# Designing a minibinder for glutamate-rich protein GrpB

Target, GrpB: MRKVIVESYNEDWVHKFNEEKNLLHHIFGDELVAIHHIGSTSVPGLSAKPIIDVMPVAKNIRHIDHYNEAMKDIGYEPMGEFGIKNRRFFRKGGEDRSHHIHVFEEGSPDVDRHLAFRDYLRKHDHVAKEYGELKEKLAKQYPHDMEAYIAGKEQLVKDIEQKALSWYRK

Starting binder: QGGPMDVESEQDLNEIYYKRIKALEKGLEEKIDKMLDEKQSKLSLYQAENIENLIKQMVREKPKDYYKEALKIVQRHVKKKRQ

Backbone model:
């Protein structure tokens, strides 16, 4: 099981996202509606695991399977839905994980959910600070137990998700 | 019960579930049943549906009998959670 590493916000995470965005635009071309930086690395000042979460939004999710070989050529492992229905998931870096790509179709509720979470935390820096401090505490307490780390933050994360969606839909 | 967590947490959980399922060969049905047992696990409906979808993918990629039987077990638990 991977070690739980939580780092202070790193301004280079935006640059890593932009580099990947450019590669993904080249690969997916006209299939893309948009590409978003999501997850904790997309929120300035928020401590996070240093894995860049990227959300390309596709016109037709089934077409993404046509690009699996191109994604492999730039170091990604295609994982299909990998548990989340109507997603295409790609991961890069093996045990030294660097990027997660979550492709959803335009109009998917998952697009709104992830943008709401990101935008809410960007807007409410006191919530982002509270969440970052909890993650740092849990990573020190459970450096080798990812499941315990996740369990320790579960209630706060669910509360944020609900508030973010309610806020976003206004 | 609860809905989904943030993208990072749900992805980390799916990788944990995937590794756990992949490591099981003998007794997969019993271990899946235990993992989804409400007394032993606090899994939400969303997480149970993710596990179902992981196993469906495993069946499509490598149609082994124990994956097919595990799928039946997880589908029964998901149906119960929806009630």

All structures and binding effects here are model predictions, and experiments might show something different.

## Step 1: Positions 5 and 15

What happens on changing binder methionine 5 to phenylalanine and glutamate 15 to lysine? Met5, in the opening loop, contacts target Arg113, Ile150 and Glu154. Glu15, in helix 1, touches target Phe82 and forms salt bridges with Arg91 and Arg97.

The calculation strongly disfavors the pair, and it is dropped. No reliable binding pose emerges. Lysine may repel the arginines, or phenylalanine may fit poorly, but their effects cannot be separated.

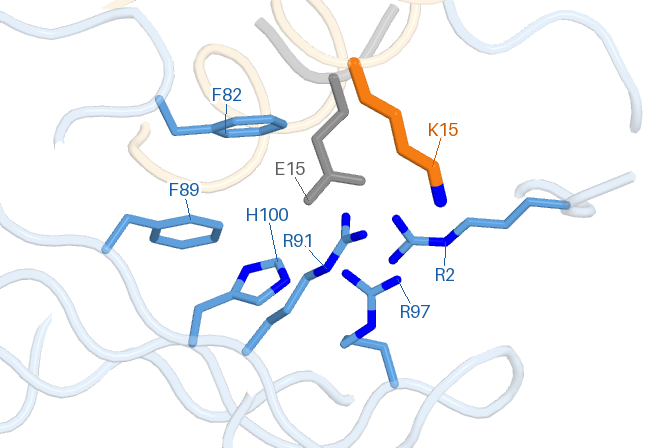
Glutamate 15 to lysine near target Phe82, Arg91 and Arg97, with the old side chain gray, the new one orange and target residues blue. These views use one predicted model apiece and draw its polar contacts as dashes; some don't hold up in repeat predictions, and the text doesn't count them.

## Step 2: Position 20

How does binder arginine 20 to tyrosine fare? This helix 1 arginine forms a salt bridge with target Glu147.

The design ranks far higher and becomes the best design so far. Tyr20 both hydrogen-bonds to Glu147 and rests against it, suggesting that a ring's broad surface suits this spot better than a flexible charge. Binder Glu8 also gains a salt bridge to target Lys135.

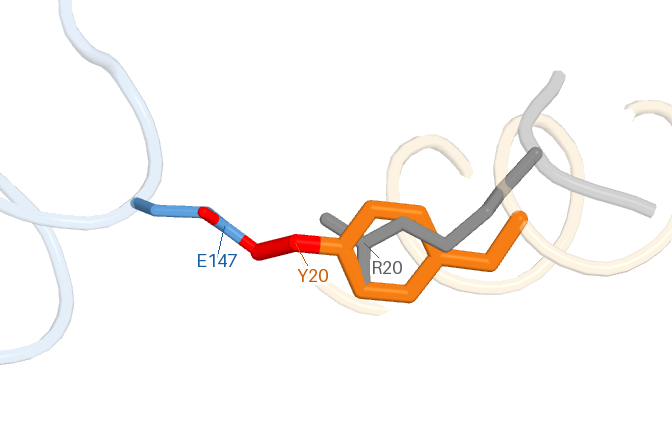
Arginine 20 to tyrosine beside target Glu147.

## Step 3: Position 40

What about binder glutamine 40 to phenylalanine, in helix 2? Gln40 has no lasting contact with the target.

The calculation favors the change, which is kept. Phe40 also stays clear of the target, so contacts do not explain the gain.

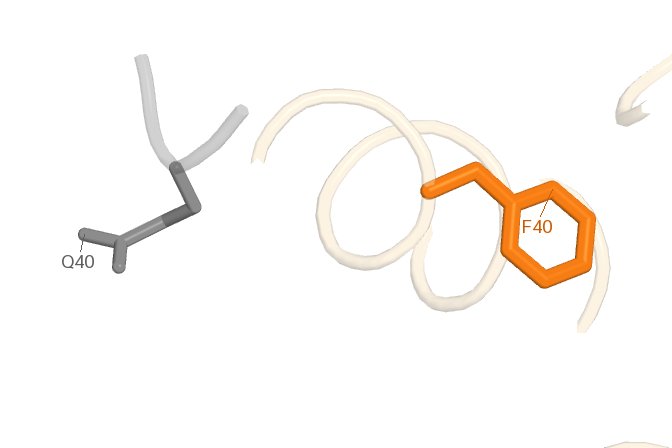
Glutamine 40 to phenylalanine, with the old binder overlaid on the new pose and no target residue nearby.

## Step 4: Position 29

What follows from binder glutamate 29 to proline? Glu29 lies in helix 2, off the interface.

This version ranks higher and is carried forward. Pro29 adds no target contact, and binder Tyr20 loses its hydrogen bond to target Glu147. Proline's rigidity might help shape the binder, but that is conjecture.

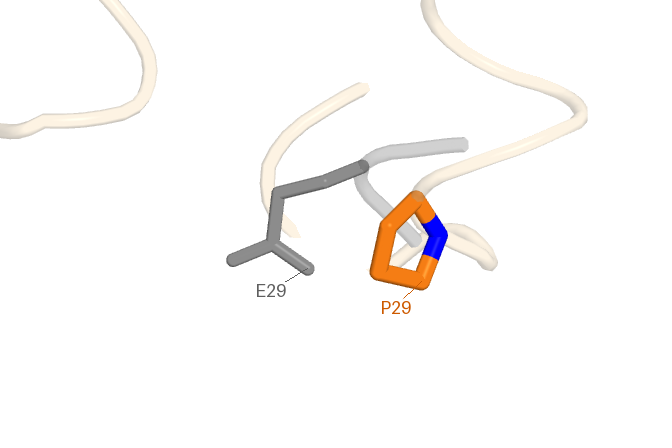
Glutamate 29 to proline, with the old binder overlaid on the new pose and no target residue nearby.

## Step 5: Position 48

Does binder alanine 48 to leucine matter? This helix 3 alanine does not engage the target.

The ranking holds steady, so alanine stays. Leucine's extra bulk finds no target surface either.

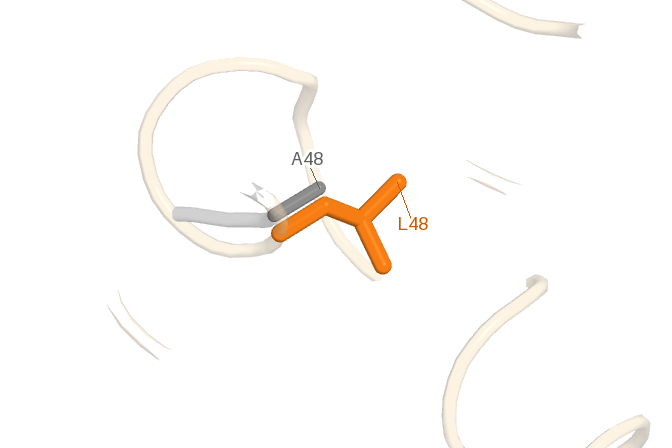
Alanine 48 to leucine, with no target residue nearby.

## Step 6: Position 14

How does binder asparagine 14 to leucine compare? Asn14, in helix 1, touches target Phe82 and hydrogen-bonds to its backbone.

The result is a tie, and the change is set aside. Leu14 lies against target Phe82 and Ile84, so added nonpolar contact may offset the lost hydrogen bond.

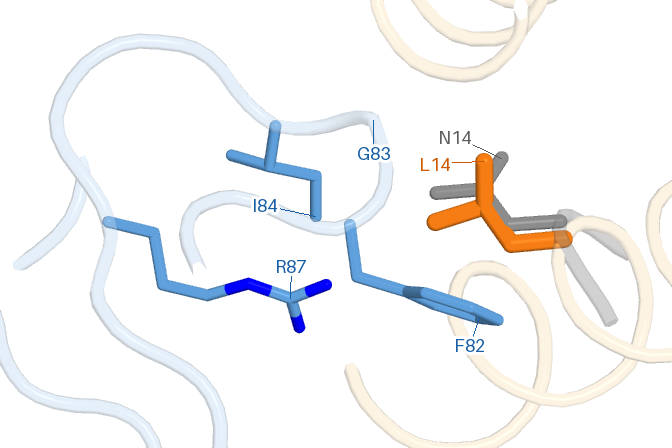
Asparagine 14 to leucine near target Phe82 and Ile84.

## Step 7: Positions 14 and 33

What if binder asparagine 14 to leucine comes with aspartate 33 to tyrosine? Asn14 contacts target Phe82, while Asp33, in helix 2, has no regular target partner.

The pair is favored, and both changes join the best design so far. Leu14 again meets target Phe82 and Ile84, and binder Tyr20 regains its hydrogen bond to target Glu147. Since leucine alone was neutral, Tyr33 appears to matter, by itself or with Leu14, although it makes no steady target contact.

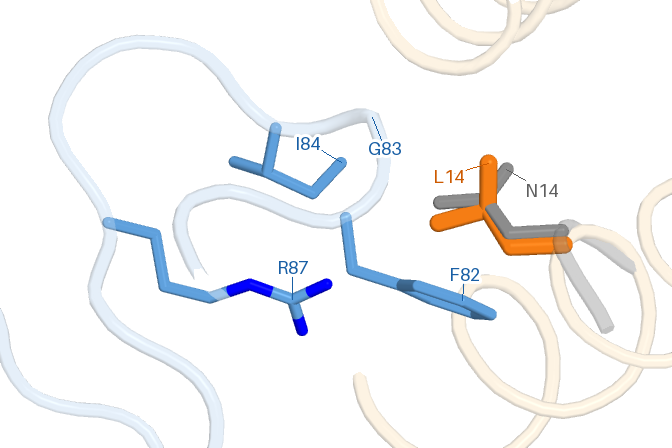
Asparagine 14 to leucine near target Phe82, Gly83 and Ile84.

## Step 8: Position 1

What does binder glutamine 1 to methionine do? The backbone of this terminal residue hydrogen-bonds to target Lys158.

The calculation has no preference, so Gln1 remains. Met1 loses the contact, which suggests that it contributes little.

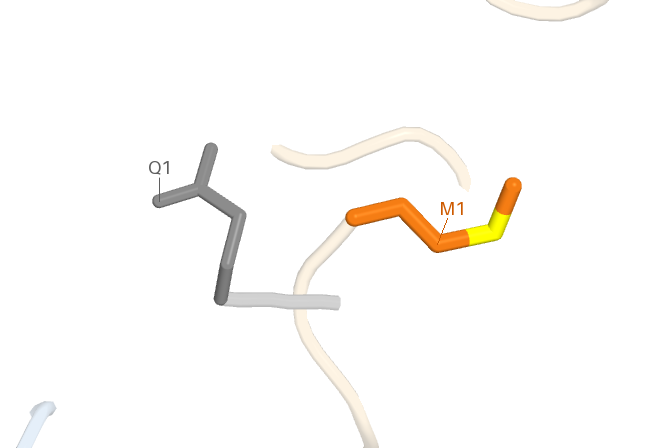
Glutamine 1 to methionine, with the old binder overlaid on the new pose and no target residue nearby.

## Step 9: Position 3

And binder glycine 3 to alanine? This loop glycine only grazes target Lys158.

The design ranks about the same, and glycine is retained. Ala3 sits more fully against Lys158, but the added contact is probably too small to register.

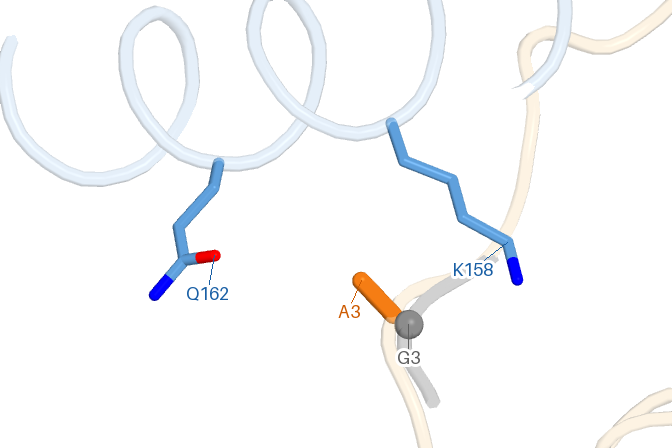
Glycine 3 to alanine near target Lys158 and Gln162.

## Step 10: Position 18

What comes of binder tyrosine 18 to asparagine? Tyr18, in helix 1, leans on target Phe82.

The ranking is essentially unchanged, and tyrosine stays. Asn18 still reaches Phe82, so an aromatic ring seems optional here.

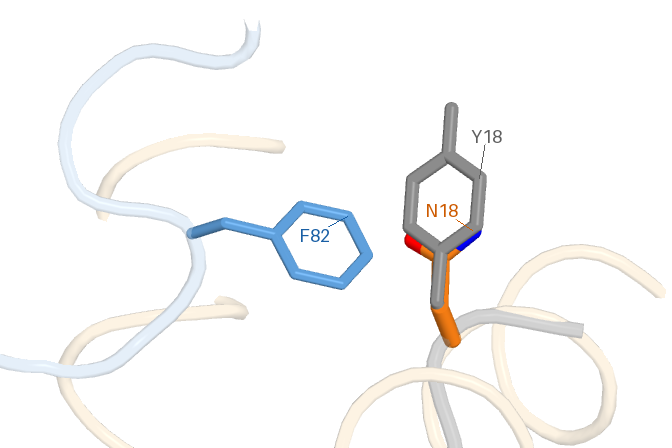
Tyrosine 18 to asparagine beside target Phe82.

## Step 11: Positions 6 and 7

How do binder aspartate 6 to glycine and valine 7 to isoleucine fare together? Asp6, ending the loop, touches target Phe117 and Val157 and hydrogen-bonds to Tyr131. Val7, starting helix 1, contacts target Ile38, His102 and His114.

They rank level with the best design so far and are not adopted. The Gly6 backbone hydrogen-bonds to target Glu161, and Ile7 keeps the histidine contacts but loses Ile38. Binder Met5 sheds contacts while Glu8 gains others, so the segment may resettle into a comparable fit.

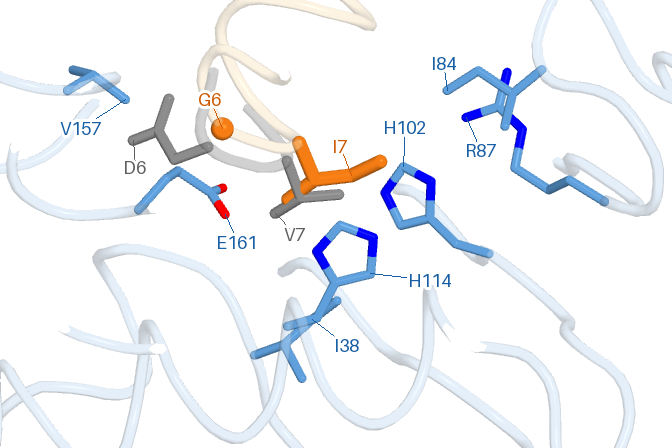
Aspartate 6 to glycine and valine 7 to isoleucine near target Ile38, His102, His114, Val157 and Glu161.

## Step 12: Position 15

What is the effect of binder glutamate 15 to asparagine? Glu15 touches target Phe82 and pairs with Arg91 and Arg97.

The change is neither favored nor disfavored, and glutamate remains. Asn15 merely brushes target Phe82, Arg97 and His100. The salt bridges thus seem dispensable, pointing to lysine itself, Phe5 or both as the trouble in step 1.

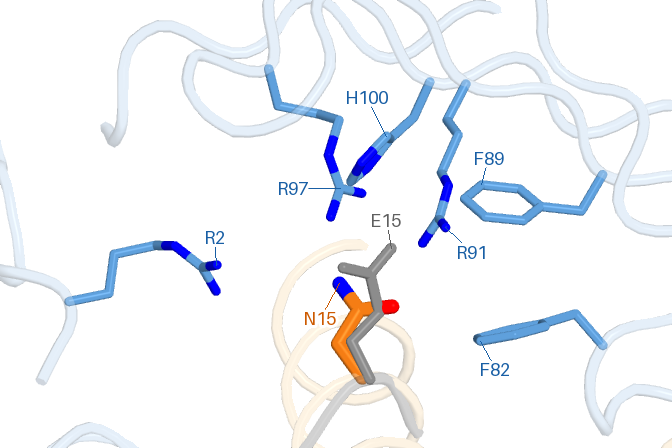
Glutamate 15 to asparagine near target Phe82, Arg91, Arg97 and His100.

## Step 13: Position 2

Does binder glycine 2 to asparagine make a difference? Gly2, in the opening loop, skims target Lys158.

The ranking hardly moves, so glycine stays. Asn2 finds no lasting partner, consistent with a loosely held chain end.

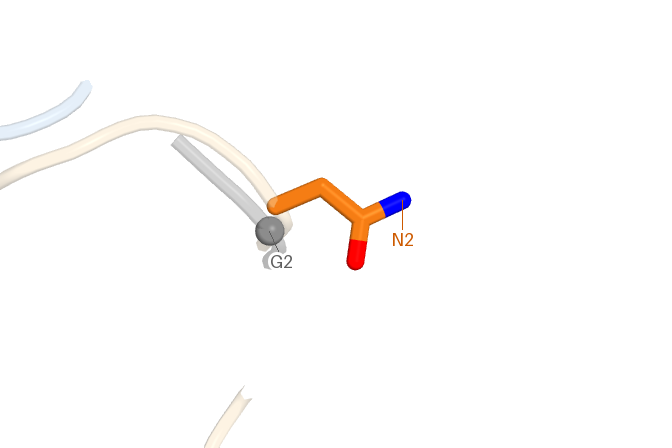
Glycine 2 to asparagine, with no target residue nearby.

## Step 14: Position 12

What about binder aspartate 12 to alanine? Asp12, in helix 1, forms salt bridges with target Arg2 and Lys49 and touches Met146 and Ile150.

The designs rank alike, and aspartate is retained. Ala12 keeps only the Met146 contact. Binder Asp6 gains a salt bridge to target Lys153, which may partly compensate.

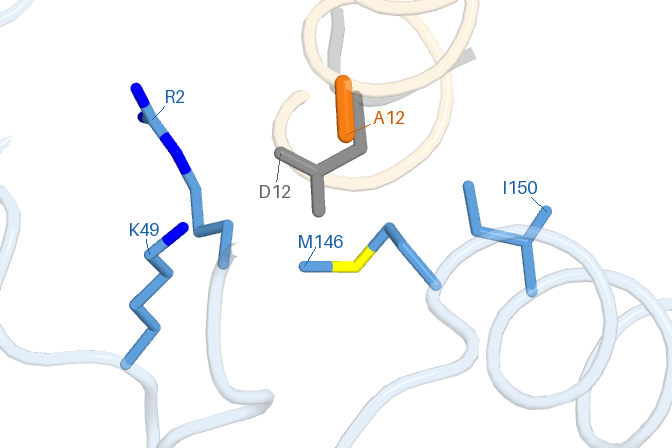
Aspartate 12 to alanine near target Arg2, Lys49, Met146 and Ile150.

## Step 15: Positions 3 and 53

What happens with binder glycine 3 to tryptophan and asparagine 53 to proline? Gly3 lightly touches target Lys158. Asn53, in helix 3, hydrogen-bonds to target Glu81 and the Gly83 backbone.

The pair ranks far lower and is discarded. Trp3 makes no steady target contact, Pro53 scarcely reaches target Gly83, and binder Met5 loses target Ile150, Glu154 and Val157. Proline cannot donate hydrogen bonds and may distort the helix, but tryptophan could also be responsible.

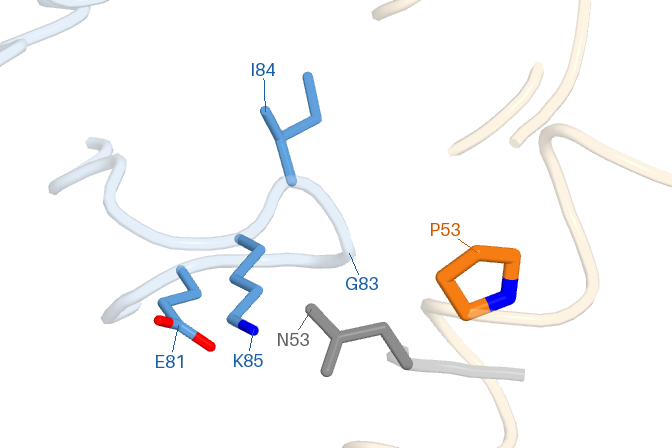
Asparagine 53 to proline near target Glu81 and Gly83.

## Step 16: Position 63

How does binder proline 63 to asparagine compare? Pro63 sits in a loop, off the interface.

The calculation rates the designs similarly, and proline stays. Asn63 does not engage the target either, and the loop apparently accepts both.

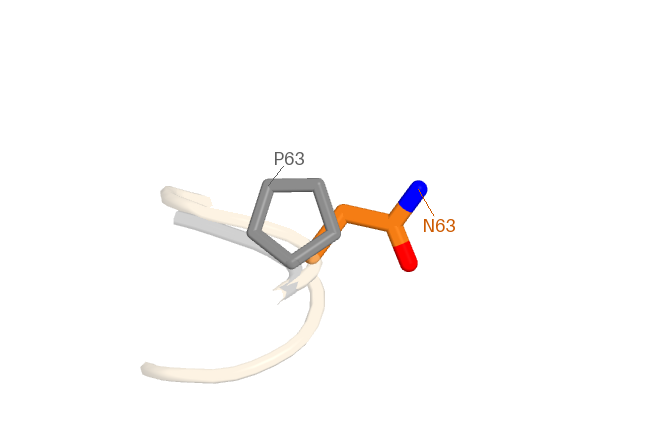
Proline 63 to asparagine, with no target residue nearby.

## Step 17: Position 14

What follows from binder leucine 14 to valine? Leu14 rests against target Phe82 and Ile84.

The ranking is much the same, so leucine remains. The shorter Val14 reaches only Phe82, suggesting that its contact with Ile84 is not essential.

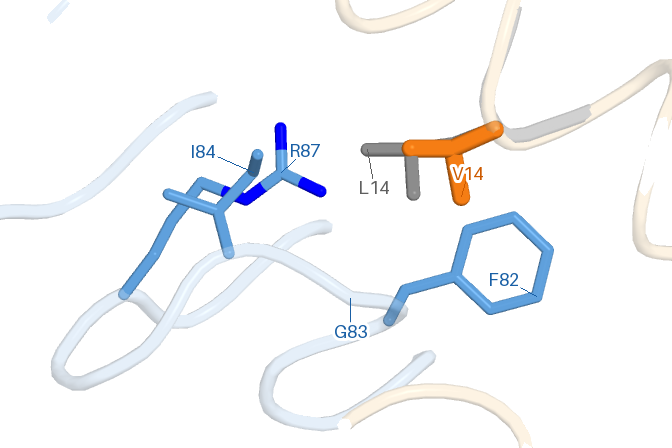
Leucine 14 to valine near target Phe82 and Ile84.

## What the predictions favor against GrpB

The best design overall comes from step 7 and carries Leu14, Tyr20, Pro29, Tyr33 and Phe40. It ranks far higher than the start, with a confidently predicted interface.

Final binder: QGGPMDVESEQDLLEIYYKYIKALEKGLPEKIYKMLDEKFSKLSLYQAENIENLIKQMVREKPKDYYKEALKIVQRHVKKKRQ

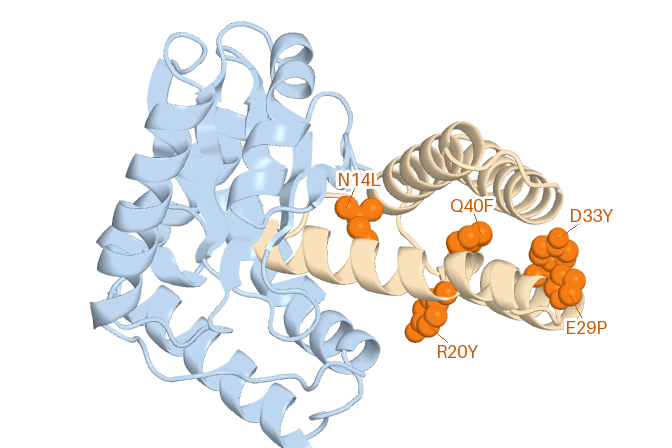
The final complex, with the target pale blue, the binder pale orange and side chains that differ from the start as orange spheres.

Helix 1 and the loop before it carry most of the modelled interface. Nonpolar binder Met5, Val7 and Ile16 cover target Ile150, His102 and Met146, respectively, while acidic Glu8, Glu10, Asp12 and Glu15 meet target lysines and arginines. In helix 3, polar Asn53 and Gln57 hydrogen-bond to the target loop around Phe82. Many of these positions are never tested alone.

The clearest predicted preference is tyrosine over arginine at binder position 20, against target Glu147. The predictions also favor Pro29, Phe40 and, alongside Leu14, Tyr33, for reasons that direct contacts do not reveal. Binder positions 14 and 18 accept polar or larger hydrophobic side chains beside target Phe82, and either Asp12 or Glu15 can give way to a small neutral residue.

The combinations to avoid, according to the calculation, are binder Phe5 with Lys15 and Trp3 with Pro53. The predictions lean toward keeping positive charge away from target Arg91 and Arg97 and keeping helix 3 free of proline at position 53, though neither effect is isolated.